Side-chain swaps in a minibinder against a MaoC family protein

The target is a MaoC family dehydratase N-terminal domain-containing protein from Bradyrhizobium.

Target sequence: MEELRKIDKTFIGRKRSSTSIKVEASQLRMFLTSTGEDGPIFRDLEVARAAGFRGIPIPATYLFCLHLLSAKEPYDFYRGIGIEVGRLLHGEQSFVYHGPVCVGDVLSFEAKISDVVDKKEGAMTLVTQHVYVENQEKQHVADMIVNTVVLNSIVEGAIA

Starting binder sequence: GKKKSKAKLSKKAKKKLKKQAEKLFKKLGGALKKGGPEAIFQFFEFVLAIFMQLIGAELEDNPNHITIPSEPFKEAQELFHDVYHEFFR

Predicted complex (target, then binder):
Amino acid sequence: MEELRKIDKTFIGRKRSSTSIKVEASQLRMFLTSTGEDGPIFRDLEVARAAGFRGIPIPATYLFCLHLLSAKEPYDFYRGIGIEVGRLLHGEQSFVYHGPVCVGDVLSFEAKISDVVDKKEGAMTLVTQHVYVENQEKQHVADMIVNTVVLNSIVEGAIA
Amino acid sequence: GKKKSKAKLSKKAKKKLKKQAEKLFKKLGGALKKGGPEAIFQFFEFVLAIFMQLIGAELEDNPNHITIPSEPFKEAQELFHDVYHEFFR
């Protein structure tokens, strides 16, 4: 007899440890080079200021990279709720900005589980996290909505 | 939302992902094997960060509200696993 190990829905509302990171120009440049993005607005302060930014802005999806880099142990949270990374797939991700984020800013990230929904008759669970982002002046500059698919393991039998 | 974009990875984005994965496997392959599943997954997430930027640039709806749909991530994971198996099996 086999039984799927599902994610406990009481985890809705559970917060991850807050993290922070400074937006470093050198890390951003390495990222831009890897993507092939050569637009001057993300590289040249004078171009950025002429476009109305107070500094060199980040590309919109770079928050994903910053959030990942901000944690010393990015997968401790998953281990703490019984999730092995080998069971994780990425789902839809949204980035919502309320103000600019520029090189030199210090961002803090506070993530929590906002939803847990079983799919495929319990074979997988969609876990949604809401990530609240503030800058060094305690301004709410962005939100991330991160969907993760967890492939539920078989608790009894060969896997256990 | 619902049924917004069903964007697939462009040929350009797939080629870029493959190049980046191969480049990083050449540089870090031994360390990744020693680091176990979490090191491999973290490496994949950095490759995905590159991919999200390429996908986001193609979608260009609203620079203050960007949604990356799930289908490109599935394609990226499959492509990453193909490259991984090419280098380690």

All structures and binding effects described here were computed, and none were measured.

Design 1 introduced F41L + A49Y into the starting binder, the initial reference, and the predicted effect was strongly negative. Both positions lie in the second helix. Leu41 kept the target's Tyr75 and Val85 but no longer reached Leu88 or His90. Tyr49 spread across the target's Thr61, Phe64 and Cys65, where alanine had met only Phe64. Neighboring binder residues lost contacts, which suggests that the ring crowded the helix.

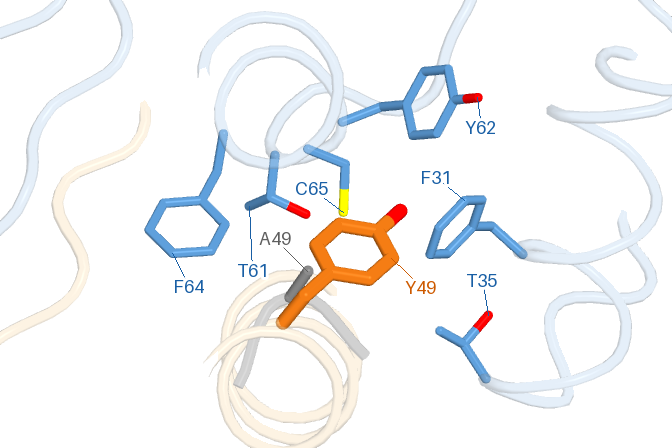
A49Y near target Thr61, Phe64 and Cys65, with the old side chain gray, the new one orange and target residues blue. The close-ups each come from a single predicted structure, whose polar contacts are dashed; the text goes by what most predictions agree on, which may be fewer bonds.

Design 2, F41Q + A57R + F73M, was predicted to improve binding and became the reference. Arg57 formed a salt bridge with the target's Glu37, where alanine had made no lasting contact. In the third helix, Met73 preserved phenylalanine's contacts with target His90, Gly91 and Gln93. Gln41 gave up the same contacts as Leu41 had, so that loss alone probably did not explain design 1. The salt bridge was a plausible source of the gain, though no swap was tested alone.

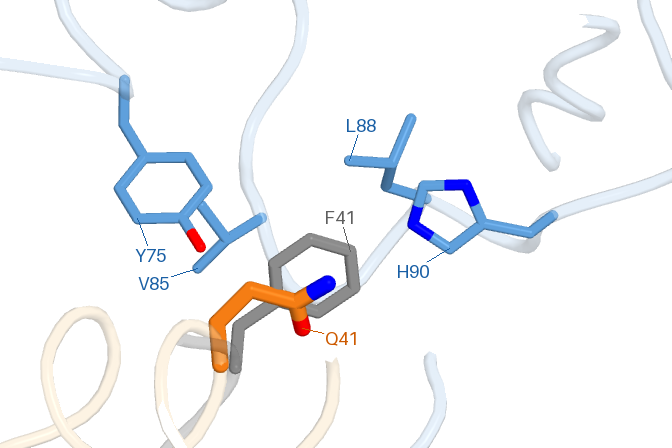
F41Q beside target Tyr75, Val85, Leu88 and His90.

With F46N + I68M in design 3, the modelled interaction got weaker. Phe46 had rested against the target's Cys65, whereas the smaller, polar Asn46 only grazed Cys65 and Leu68. In the binder's strand, Met68 kept its backbone hydrogen bond to target Gln93 and added contact with Thr61. Losing the ring's nonpolar surface may have outweighed that addition.

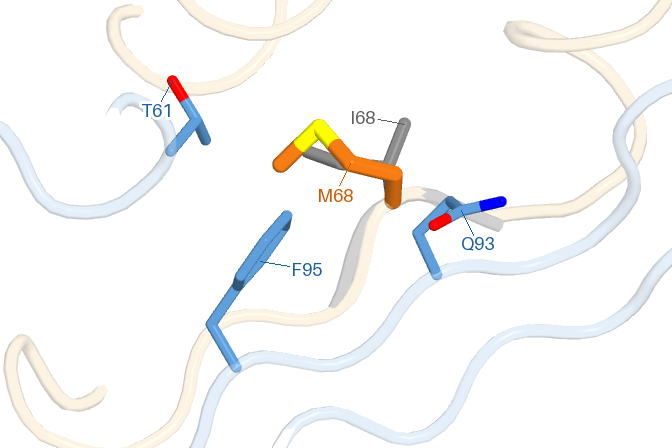
I68M beside target Thr61, Gln93 and Phe95.

Design 4 combined A49W + N64Q + M73T and was predicted to be severely damaging. No reliable bound structure emerged, so the new contacts could not be read. In the reference, Ala49 had faced the target's Phe64, Asn64 had paired its backbone with Tyr97, and Met73 had lain against His90, Gly91 and Gln93. After design 1, tryptophan's bulk was a reasonable suspect.

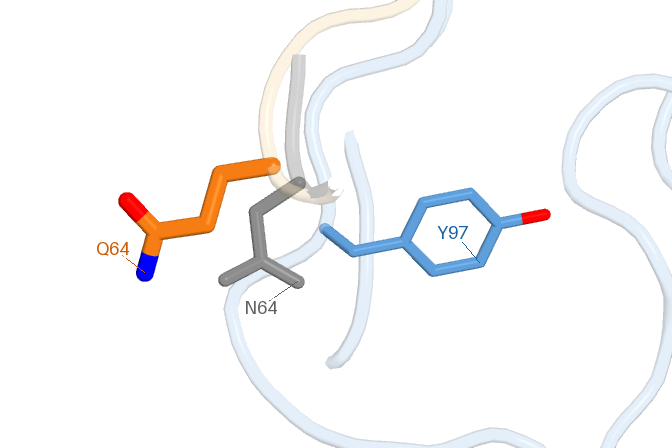
N64Q beside target Tyr97.

Design 5, M52I + Q77H, left predicted binding about the same and was not carried forward. In the second helix, Ile52 retained methionine's contacts with target Thr61, Phe64 and Phe95 but not Gln93. In the third, His77 kept glutamine's hydrogen bond to the backbone of target His90 and also touched Leu89. Each replacement apparently did much the same job as the original.

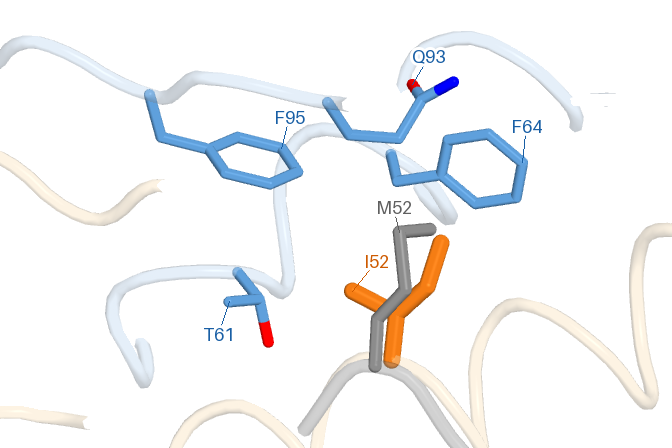
M52I among target Thr61, Phe64, Gln93 and Phe95.

The A49L + H81Y pair of design 6 was computed to be unfavorable. Leu49 reached the target's Phe31 and Cys65 as well as Phe64, and Tyr81 added Leu89 to histidine's contact with Ile159. However, the binder's Gln42 and Ile50 lost contacts along the second helix. Again, a larger residue at 49 seemed to gain contacts at its neighbors' expense.

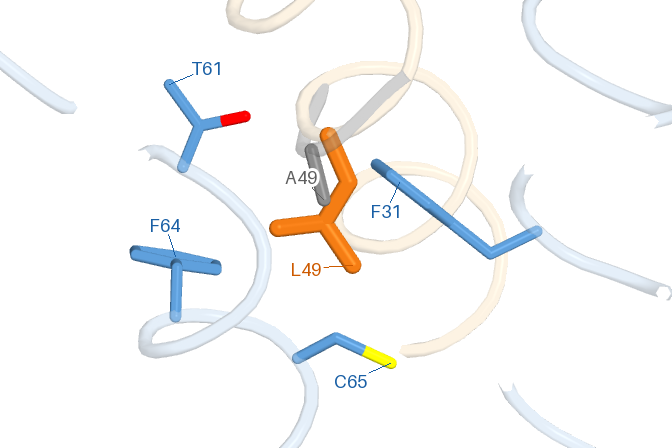
A49L beside target Phe31, Thr61, Phe64 and Cys65.

Design 7 made A49S + Q53E, and the modelled interaction got stronger, so it became the reference. Ser49 touched the target's Cys65 in addition to Phe64 while remaining small. Glu53 stayed against target Phe31, Thr35 and Pro59 and hydrogen-bonded to Thr61, although glutamine's backbone hydrogen bond there was gone. Serine may have filled a tight space without crowding it, but these modest changes did not show which swap helped.

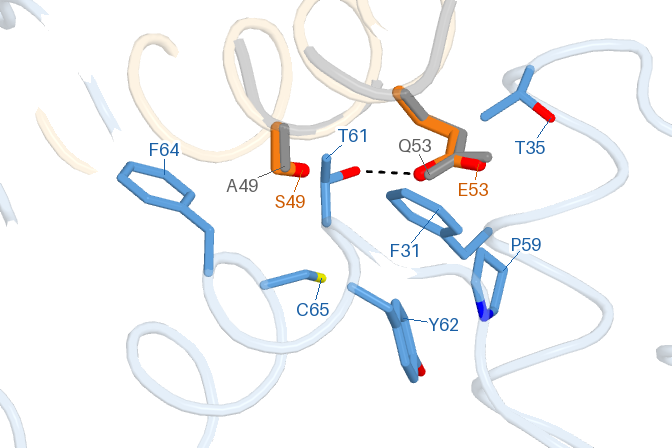
Q53E and A49S near target Phe31, Thr35, Pro59, Thr61, Phe64 and Cys65.

For design 8, E45D + F46Q, the predicted effect was negative. In the middle of the second helix, Asp45 kept glutamate's hydrogen bonds to target Tyr75 and His90, but its shorter side chain lay against Phe64 instead of Tyr75. Gln46 lost Cys65 and only brushed Leu68 and Leu69. As in design 3, a polar amide appeared to be a poor substitute for Phe46, though the shortening at 45 may also have mattered.

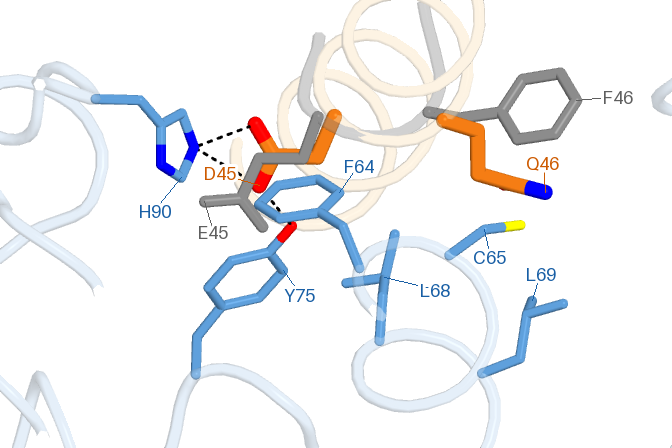
E45D and F46Q near target Cys65, Leu68, Tyr75 and His90.

Design 9, L24V + Y84A, was predicted to be tolerated, without a gain, and the reference stood. Position 24, in the first helix, skimmed the target's Ser34 with either side chain. Position 84, in the third, had no persistent target contact before or after. Trimming these peripheral residues presumably removed little that the interface used.

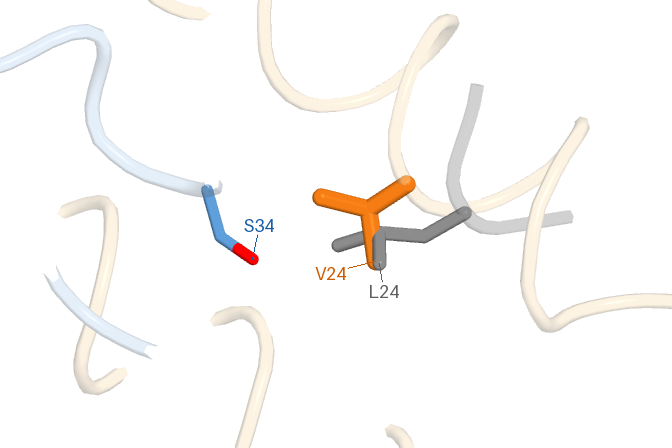
L24V beside target Ser34.

Q42F + M52I + H65N in design 10 had a neutral predicted effect and was set aside. Phe42 reached the target's Leu68, Leu69 and Pro74 while keeping the backbone hydrogen bond to Tyr75. Ile52 held Phe64 and exchanged Gln93 for Thr61 and Phe95, and Asn65 loosened the strand's contact with target Val96. Gains and losses may have cancelled.

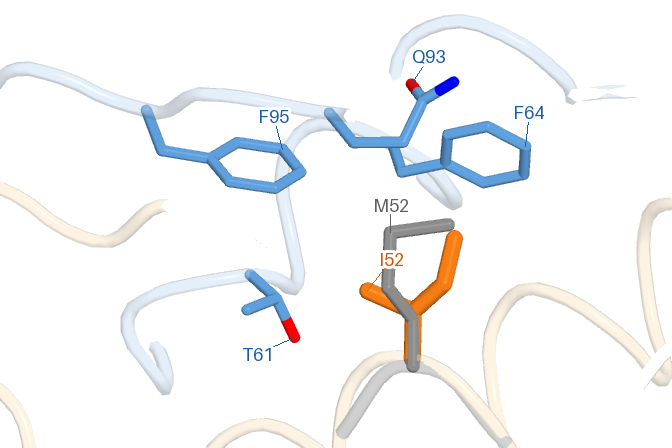
M52I with target Thr61, Phe64, Gln93 and Phe95.

Design 11 carried E38D + T67S + P69K and was computed to be roughly equivalent to the reference, which was retained. Asp38 preserved the salt bridge to target Arg79, still near the like-charged Glu73, but lost Val85. Ser67 kept the hydrogen bond to target Ser94 and let go of Glu92. Lys69 formed a salt bridge with Glu92, which proline had scarcely reached, so a new charge pair did not guarantee a net gain.

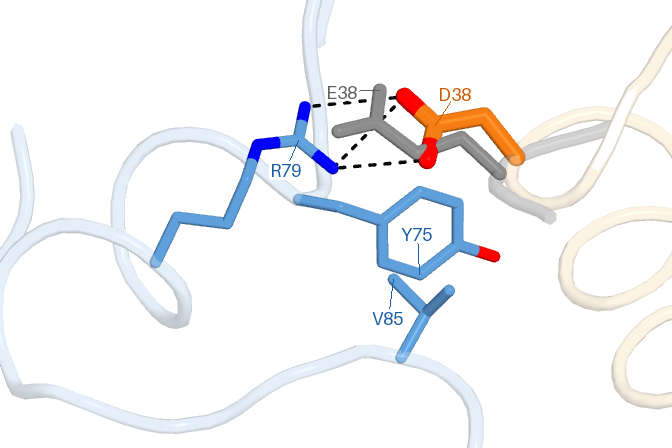
E38D beside target Tyr75, Arg79 and Val85.

Design 12, E45K + F80I + Y84H, was predicted to impair binding. Lys45 still lay against the target's Leu68 and His90 but lacked glutamate's hydrogen bonds to Tyr75 and His90. The binder's Glu38 also slipped off Tyr75 and Val85. Positions 80 and 84 had no sustained target contact in either form, making the charge reversal at 45 the likeliest cause.

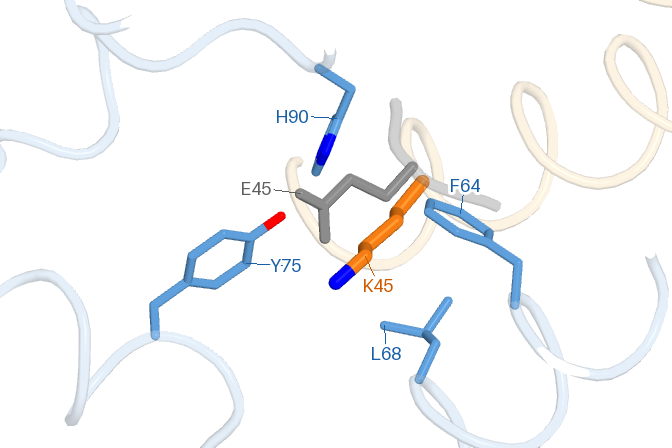
E45K among target Phe64, Leu68, Tyr75 and His90.

In design 13, Q41H + F44L + I68T weakened the modelled interaction. His41 gained contact with target Leu88 and a hydrogen bond to His90, but the binder's Glu45 lost its own bond to His90. Leu44 fell short of that histidine, which Phe44 had touched. Thr68 kept the backbone pairing with target Gln93 but lost Thr61. The rearrangement around His90 offered one possible explanation.

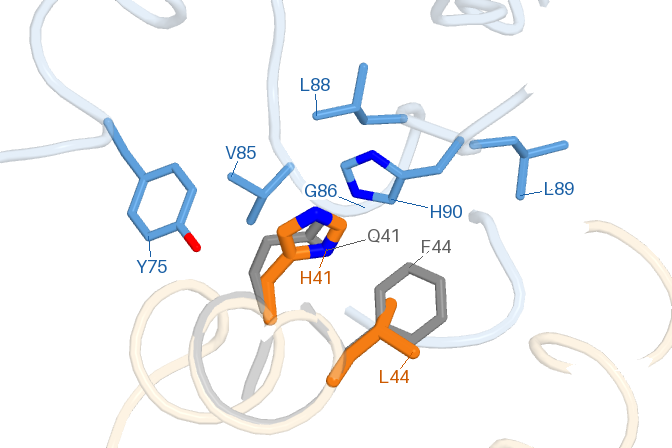
Q41H and F44L near target Tyr75, Val85, Leu88 and His90.

Design 14, L54M + I66V + I68L, produced no clear predicted change and was not adopted. Met54 met the target's Thr35 as leucine had. Val66 shifted from target Thr61 to Ala60, Leu68 added Phe95, and both kept their backbone hydrogen bonds. The strand seemed to accept these similar hydrophobic residues with its pairing intact.

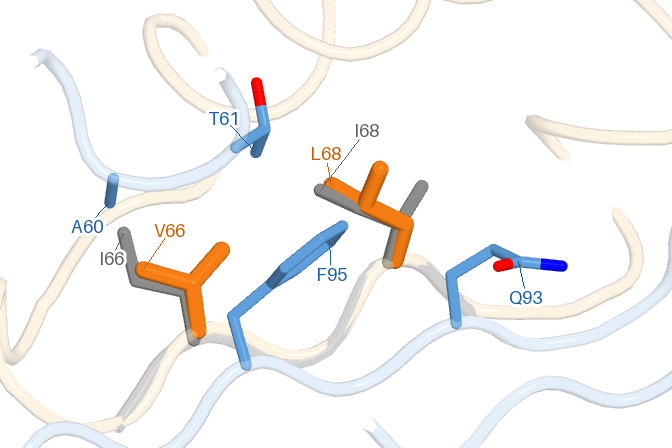
I66V and I68L beside target Ala60, Thr61, Gln93 and Phe95.

Design 15, F44V + E45A + P63K, was computed to be highly unfavorable. Val44 moved from the target's His90 to Tyr75, while Ala45 lost glutamate's hydrogen bonds and touched only Leu68. The binder's Glu38 also lost its salt bridge to Arg79. Loop position 63 remained marginal to the interface, so shrinking 44 and 45 together probably unseated this end of the helix.

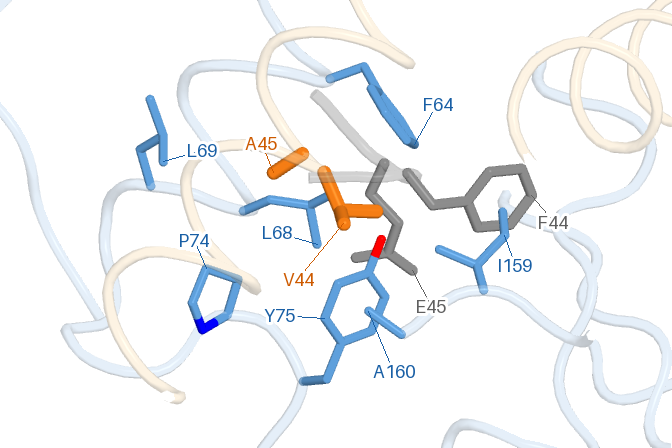
E45A and F44V near target Leu68, Pro74 and Tyr75.

The predicted effect of design 16, E45G + R57K + I66L, was negative. Gly45 had no side chain to bond with target Tyr75 and His90, and glycine also tends to destabilize helices. Lys57 kept the salt bridge to target Glu37 but not arginine's hydrogen bond to Thr35. Leu66 remained paired with target Phe95 but lost Thr61. Given the earlier swaps at 45, removing glutamate probably contributed.

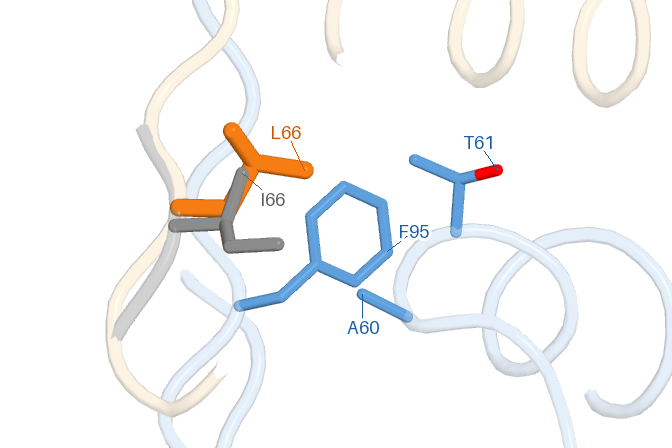
I66L beside target Ala60, Thr61 and Phe95.

Design 7 was the best overall, carrying F41Q + A49S + Q53E + A57R + F73M. Its interface was modelled with confidence, and its predicted binding was far better than that of the start.

Final binder sequence: GKKKSKAKLSKKAKKKLKKQAEKLFKKLGGALKKGGPEAIQQFFEFVLSIFMELIGRELEDNPNHITIPSEPMKEAQELFHDVYHEFFR

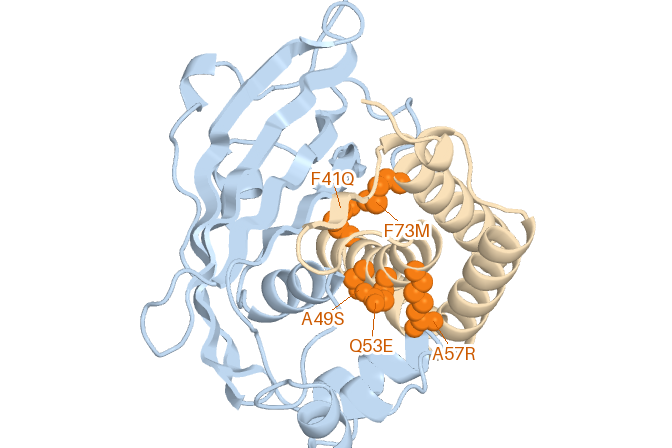
The final complex, with the target pale blue, the binder pale orange and side chains that differ from the start as orange spheres.

The predictions favored an interface built on the binder's second helix, with glutamate at 45 bonding to the target's Tyr75 and His90, phenylalanine at 44 and 46, and a small alanine or serine at 49 against Phe64. They also favored an acid at 38 facing target Arg79 and arginine at 57 facing Glu37, accompanied by Gln41, Glu53 and Met73. Along the strand, they favored backbone pairing with target Gln93, Phe95 and Tyr97, with branched hydrophobic residues at 66 and 68. The changes to avoid, on these predictions, were bulk at 49, any tested replacement of Glu45, polar amides at 46 and smaller residues at 44. Each of these preferences was inferred from combined swaps.